Engineer: The target is an SGNH hydrolase-type esterase domain-containing protein from Fibrella, possibly just one domain of it: MKNFLIAVAFLLGTATASLAQKADFEPEIAAFEAQPAPAANSIVFVGSSSIRVWNGLTEAFPGKTVVQRGFGGSEMNDAIKYIGRIIAHDRPKQILLYEGDNDIGQSNASARDVYARFTTFFALARKMAPSATITFISIKPSVARKQFLATQAEANRLIKTYLSGQKNASYIDVYTPMLDAGGQPRAELFQADGLHMNAQGYDLWKQIIGPALK

The starting nanobody, numbered sequentially along its chain: QVQLVESGGGLVQPGGSLRLSCAASGSISNSYRMGWYRQAPGKQRELVAHILIDGYAYYADSVKGRFTISRDNAKNTVYLQMNSLKPEDTAVYYCNEQPPPVVIFDGGGREPVPSWGQGTQVTVSS

Computed backbone of the complex, before any changes:
Amino acid sequence: MKNFLIAVAFLLGTATASLAQKADFEPEIAAFEAQPAPAANSIVFVGSSSIRVWNGLTEAFPGKTVVQRGFGGSEMNDAIKYIGRIIAHDRPKQILLYEGDNDIGQSNASARDVYARFTTFFALARKMAPSATITFISIKPSVARKQFLATQAEANRLIKTYLSGQKNASYIDVYTPMLDAGGQPRAELFQADGLHMNAQGYDLWKQIIGPALK
Amino acid sequence: QVQLVESGGGLVQPGGSLRLSCAASGSISNSYRMGWYRQAPGKQRELVAHILIDGYAYYADSVKGRFTISRDNAKNTVYLQMNSLKPEDTAVYYCNEQPPPVVIFDGGGREPVPSWGQGTQVTVSS
Repeated sequence: MKNFLIAVAFLLGTATASLAQKADFEPEIAAFEAQPAPAANSIVFVGSSSIRVWNGLTEAFPGKTVVQRGFGGSEMNDAIKYIGRIIAHDRPKQILLYEGDNDIGQSNASARDVYARFTTFFALARKMAPSATITFISIKPSVARKQFLATQAEANRLIKTYLSGQKNASYIDVYTPMLDAGGQPRAELFQADGLHMNAQGYDLWKQIIGPALK
Repeated sequence: QVQLVESGGGLVQPGGSLRLSCAASGSISNSYRMGWYRQAPGKQRELVAHILIDGYAYYADSVKGRFTISRDNAKNTVYLQMNSLKPEDTAVYYCNEQPPPVVIFDGGGREPVPSWGQGTQVTVSS
């Protein structure tokens, strides 16, 4: 290409690259697939940054084969897109999903949007792993996203109600225990950004989640 | 399910102290939330205090600073230390255990049901 065409392609390529990077989790999924396949009947955690940055997740539950499949900044539709490849590689007996936080906080999705996307995820994951337990980890409250508390609670409620009609499903409430007496996020559970949990937040999640693992 | 038995109630003068105990028939180490509620005659049962699995405690505004909830997982016991008691604290006090914040569905959908003790009477009289 000539320098003029390169300059025009760079401007178009910059805009195209910017738009493409909004959907670009392929490198992270390919990295998961490049890992050795875990033992069959694994417990797979799928989700956004709260799953991705959970230090020590694979060791947190002694006697369990835990697999970490977090990809940062993801939304429910990203989990829908990739869950089939995750299931094929990891062969889970249980799938725990943490998504919807970014749908609401990044993309301003309604509770009903998150709910509809979750039911799509559930149907696909059930089809791909008919015997696996499908578990939803409720959307957490956070200091940085406290304006969304009502939307998060409603999305959690709708998803819990949906799961109550499903076989071999479970629901984990991390939302309620992360609130103080005044109904505000417990600030001591978060890093300085008020969004990502610190070690105390993950210790609480570990204690809550452990009883739900197969 | 876990049986809960309260003790330590009684008659006390205003400004006095009592320590309530809630003995569980099994382990409470994985109990998500242990709590104390109270019910005065003609009133609805109301929250007094909760203690979560991570030790975080909640108190009703009416008792904050006077009451302290604690748990001893080794003894399977929850305590309520009640100081500076007032006549308005007169009630039957109930211990409860909330099941884990995990709901398992098997096509029929069954919510876990909290366990309650029988209650212990606290009377604060002038």

Analyst: All structures and outcomes here are model predictions, untested by experiment.

Engineer: What does Glu111→Tyr do in the nanobody's CDR3?

Analyst: The mutant is a poorer predicted binder. Glu111 forms a salt bridge with the target's Lys160, while tyrosine only grazes Lys160 and Ser164. Losing the charge pair probably explains the cost.

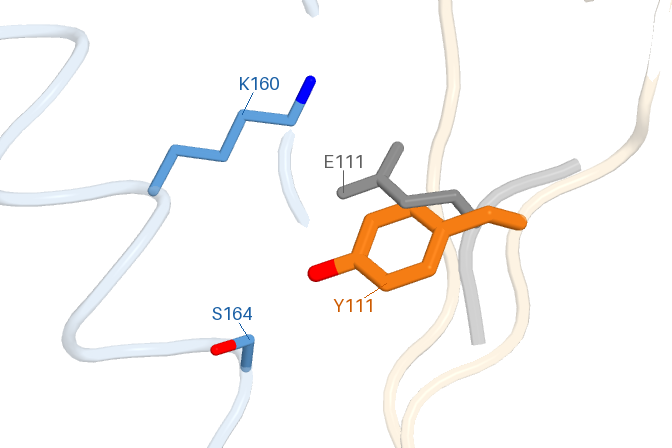
Glu111→Tyr beside Lys160 and Ser164, with the old side chain gray, the new one orange and target residues blue. Only one of the repeated predictions is pictured each time, with dashes for its possible hydrogen bonds; the discussion ignores those that don't recur across predictions.

Engineer: And Tyr32→Ile, in CDR1?

Analyst: It is predicted to be harmless, though no improvement. Isoleucine keeps tyrosine's contact with the target's Pro177 and adds Thr176, but the binder's Tyr58 loses its hold on Leu179 and Asp180. These changes may cancel, and Tyr32 stays.

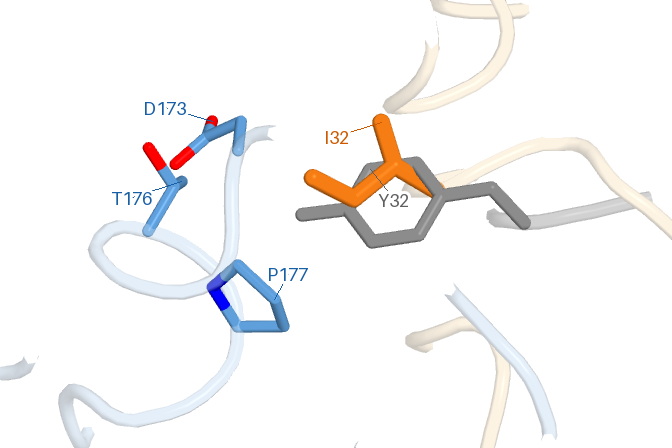
Tyr32→Ile with the target's Asp173, Thr176 and Pro177.

Engineer: How does Leu52→Gln fare in CDR2?

Analyst: It is predicted to stabilize the complex and becomes the baseline. Both side chains rest against the target's Pro177, but glutamine also hydrogen-bonds to its backbone. That bond plausibly outweighs the binder's Tyr58 slipping off Leu179.

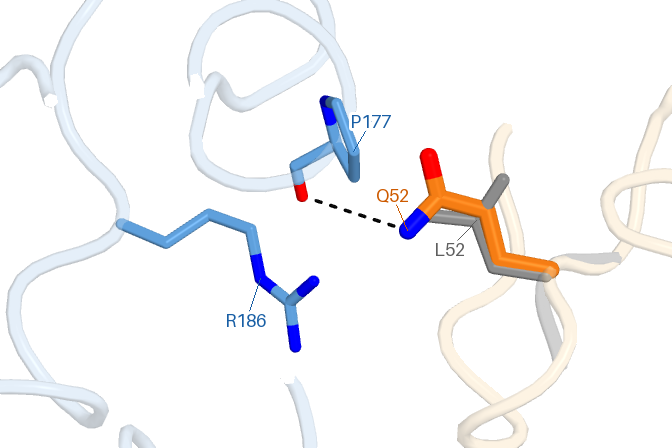
Leu52→Gln near the target's Pro177 and Arg186.

Engineer: What about Gly55→Asp and Tyr58→Asn together, also in CDR2?

Analyst: This mutant is superior by the score, so both swaps enter the baseline. Neither residue at 55 engages the target consistently, and Asn58 only brushes the target's Ala181, where tyrosine sat snugly. The binder's Asn30 gains contact with Pro211, while Gln52 stops packing against Pro177. The contacts offer no clear explanation, and neither swap can be credited alone.

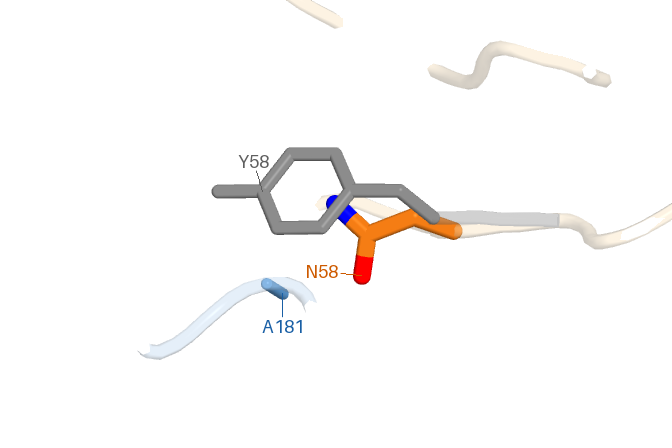
Tyr58→Asn beside the target's Ala181.

Engineer: Suppose position 52 goes back, with Gln52→Leu?

Analyst: That is predicted to be very harmful. Leucine touches the target's Pro177 but cannot hydrogen-bond to its backbone, and the binder's Asn30 leaves Pro211. Both directions of this swap suggest that the glutamine's bond matters.

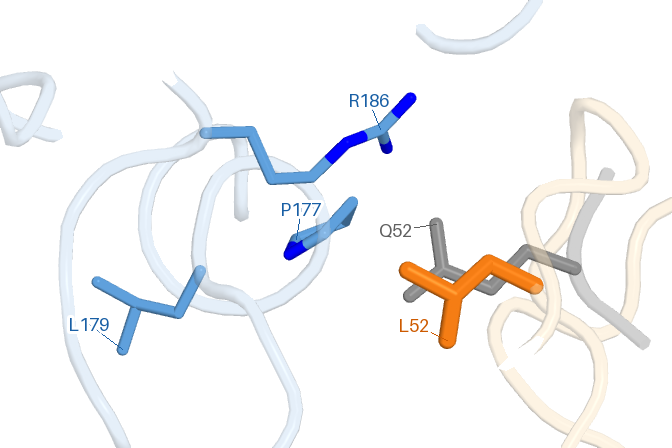
Gln52→Leu with the target's Pro177, Leu179 and Arg186.

Engineer: What happens with Val102→Ile plus Phe105→Leu in CDR3?

Analyst: The pair is predicted to destabilize the complex severely. Residue 102 keeps the target's Ala212 but trades Ile172 for Pro211. Leu105 still meets Leu163 and Ser164, yet loses phenylalanine's packing against Ala169 and the backbone bond to Asn168. The binder's Ile53 gains a hydrogen bond to Gln207. CDR3 may fit less closely along the target's strand, but either swap could be responsible.

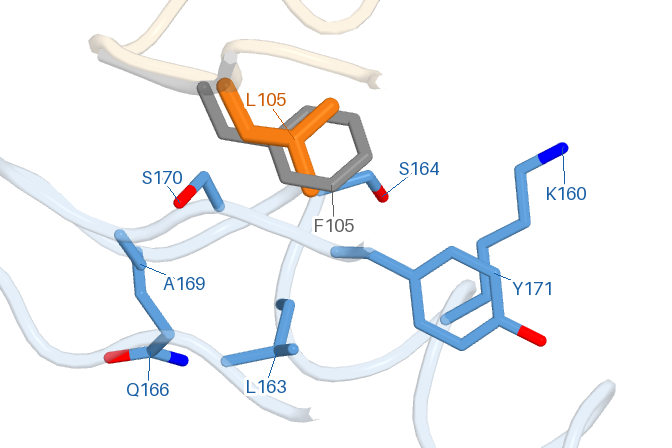
Phe105→Leu among target residues including Leu163, Ser164 and Ala169.

Engineer: And Tyr56→Ala, in CDR2?

Analyst: It is a much poorer predicted binder. Tyrosine lies against Asp180 and Arg186 in a target loop, whereas alanine hardly reaches Arg186. A methyl group apparently cannot replace the ring's broad surface.

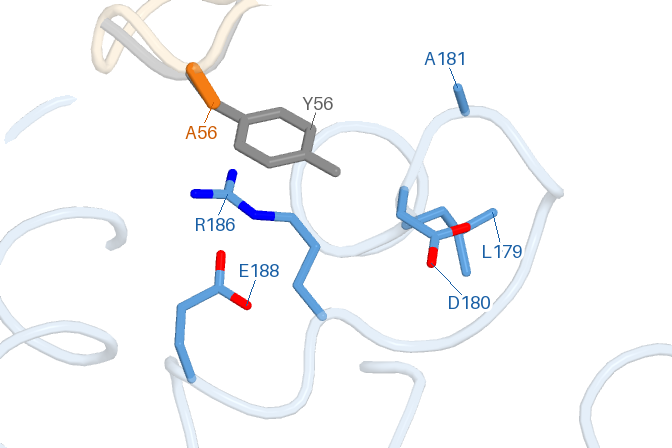
Tyr56→Ala near the target's Asp180 and Arg186.

Engineer: How about Tyr56→Trp?

Analyst: By the score, it is inferior. Tryptophan retains the target's Asp180 and Arg186. Elsewhere, the binder's Gln52 regains packing against Pro177 and Asn30 loses Pro211. The bulkier ring may nudge the binder, though the contacts leave the cause uncertain.

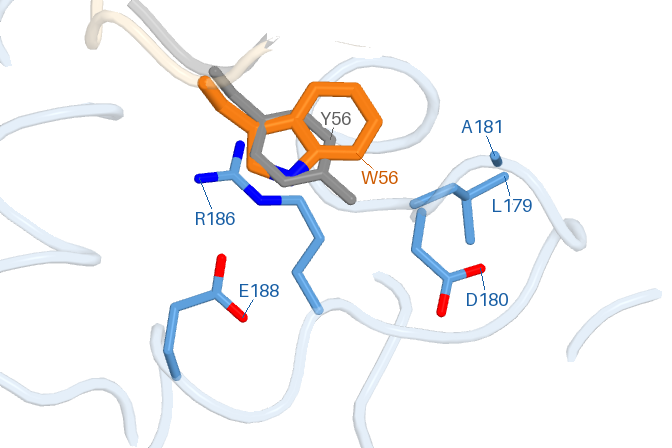
Tyr56→Trp alongside the target's Asp180 and Arg186.

Engineer: What does Tyr56→Arg do?

Analyst: The prediction is a strongly destabilized complex. Arginine makes a salt bridge with the target's Glu188, but gives up Asp180 and brings its positive charge next to Arg186. Repulsion and the missing ring likely outweigh the bridge.

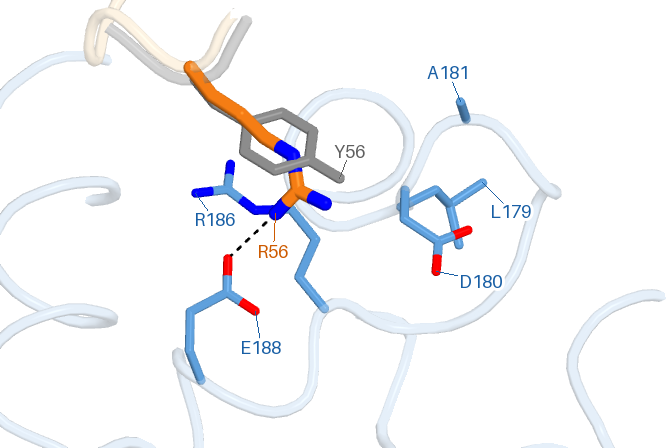
Tyr56→Arg with the target's Asp180, Arg186 and Glu188.

Engineer: What about Asn30→Pro in CDR1?

Analyst: This swap is predicted to be harmful. Asparagine touches the target's Pro211, while proline finds no lasting partner, although the binder's Gln52 settles against Pro177 again. The lost contact or proline's rigid backbone could be the cause.

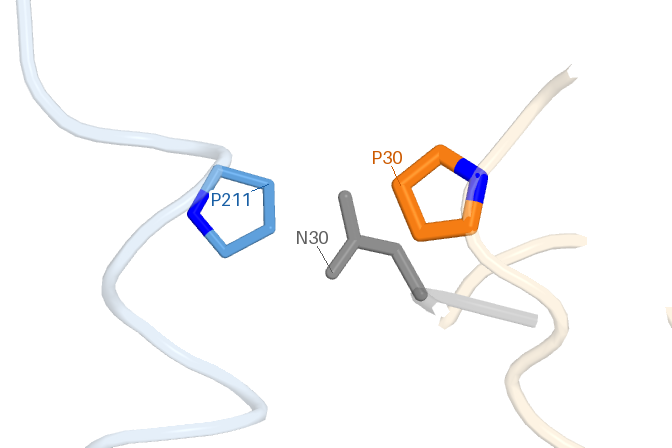
Asn30→Pro near the target's Pro211.

Engineer: And Tyr56→Asp combined with Asp106→Gly in CDR3?

Analyst: That mutant is far inferior by the score. Asp56 forms a salt bridge with the target's Arg186, but loses Asp180 and sits near the negative Glu188. Gly106 drops aspartate's faint contacts with Gln166, Lys167 and Asn168. The nanobody also repositions: its Asn30 leaves Pro211, and its Phe105 and Gly107 lose backbone bonds to Asn168 and Gln166, respectively. The blame cannot be divided between the swaps.

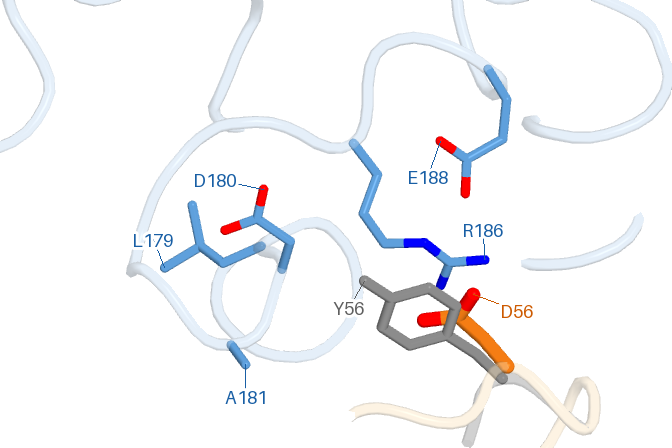
Tyr56→Asp with the target's Asp180, Arg186 and Glu188.

Engineer: How does Gly107→Thr fare in CDR3?

Analyst: By the score it is about level, so the baseline keeps glycine. Threonine loses the backbone bond to the target's Gln166 and just skims Lys167. The binder's Phe105 gives up its bond to Asn168 but gains contact with Ser170 and Tyr171, which may compensate.

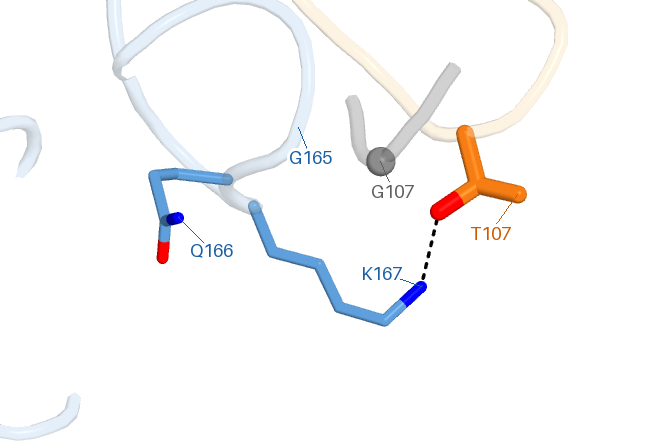
Gly107→Thr beside the target's Gly165, Gln166 and Lys167.

Engineer: What comes of Pro101→Leu in the same loop?

Analyst: It gives a better predicted binder, which becomes the baseline. Leucine preserves the backbone bond to the target's Asp173 and the packing against Asp173 and Ile208, while also reaching Pro177. The binder's Gln52 nestles against Pro177 too. The longer hydrophobic side chain seems to fill this space more fully.

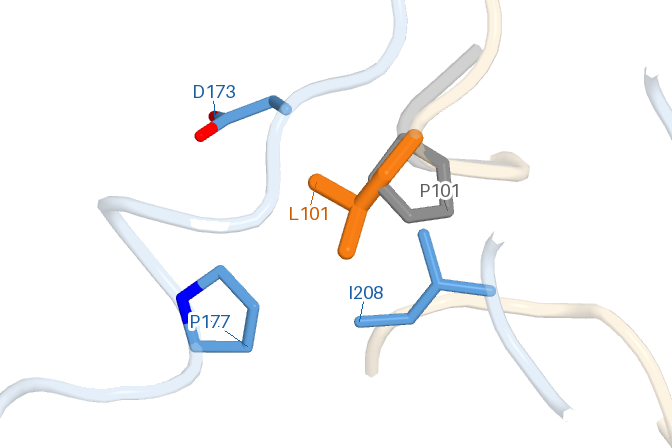
Pro101→Leu among the target's Asp173, Pro177 and Ile208.

Engineer: And Leu101→Tyr?

Analyst: The swap is predicted to destabilize the complex. Tyrosine keeps the backbone bond and touches the target's Pro177 and Ile208, but no longer packs against Asp173. The binder's Tyr32 loses Pro177, and Phe105 trades its Asn168 bond for contact with Tyr171. The ring may be too bulky here.

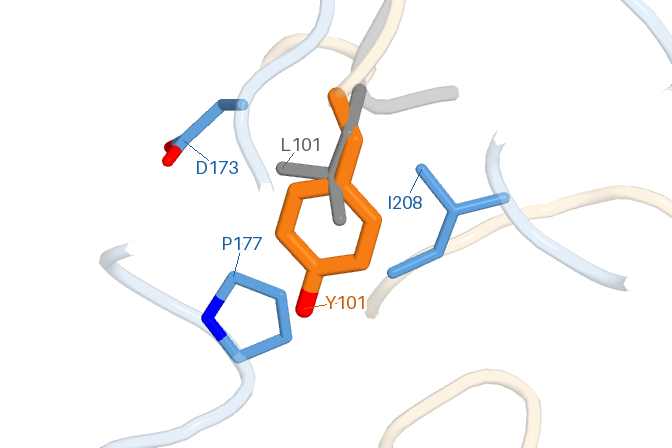
Leu101→Tyr with the target's Asp173, Pro177 and Ile208.

Engineer: What does Tyr56→His do?

Analyst: The result is a poorer predicted binder. Histidine stays against the target's Arg186 but loses Asp180, perhaps because its smaller ring cannot span both.

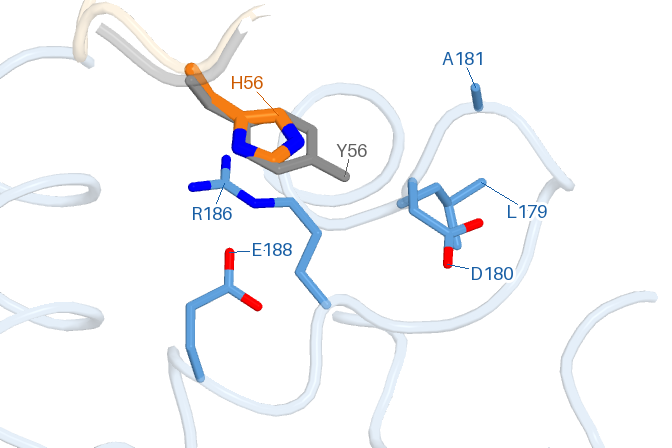
Tyr56→His near the target's Asp180 and Arg186.

Engineer: Which design is best overall?

Analyst: The one carrying Leu52→Gln, Gly55→Asp, Tyr58→Asn and Pro101→Leu. It is a far better predicted binder than the start, with a confidently modelled interface.

Its sequence is: QVQLVESGGGLVQPGGSLRLSCAASGSISNSYRMGWYRQAPGKQRELVAHIQIDDYANYADSVKGRFTISRDNAKNTVYLQMNSLKPEDTAVYYCNEQPPLVVIFDGGGREPVPSWGQGTQVTVSS

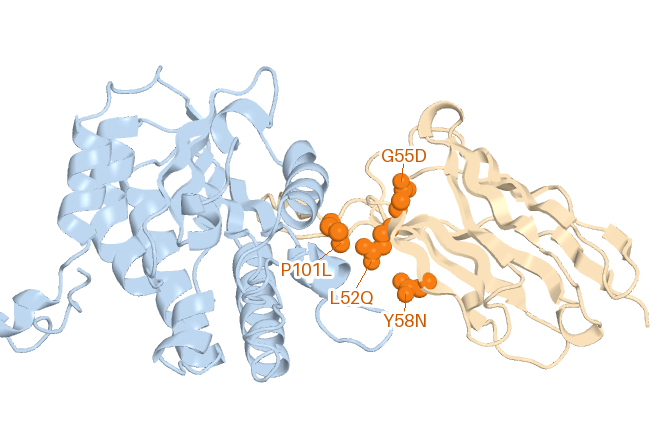
The final complex, with the target pale blue, the binder pale orange and side chains that differ from the start as orange spheres.

Engineer: So what does this target want from a binder?

Analyst: The predictions favor a CDR3 that hydrogen-bonds along the target's backbone, with binder residues 101, 103 and 105 pairing with Asp173, Tyr171 and Asn168/Ala169. Position 101 suits a medium-sized hydrophobic leucine against Pro177 and Ile208, and 111 suits a glutamate facing Lys160. Val102 and Phe105 are safest kept, though they are only changed together.

In CDR2, the predictions favor glutamine at 52 to bond with Pro177's backbone, and tyrosine at 56 to cover Asp180 and Arg186. The binder's Asp54 also forms a salt bridge with Arg186, but no swap tests it. Positions 32 and 107 tolerate isoleucine and threonine, respectively.

The predictions argue against proline at 30, leucine at 52 and tyrosine at 101 or 111. At 56, other rings cost less than small or charged side chains, and a new salt bridge rescues neither charged mutant, probably in part because the target's Arg186 and Glu188 place opposite charges within reach.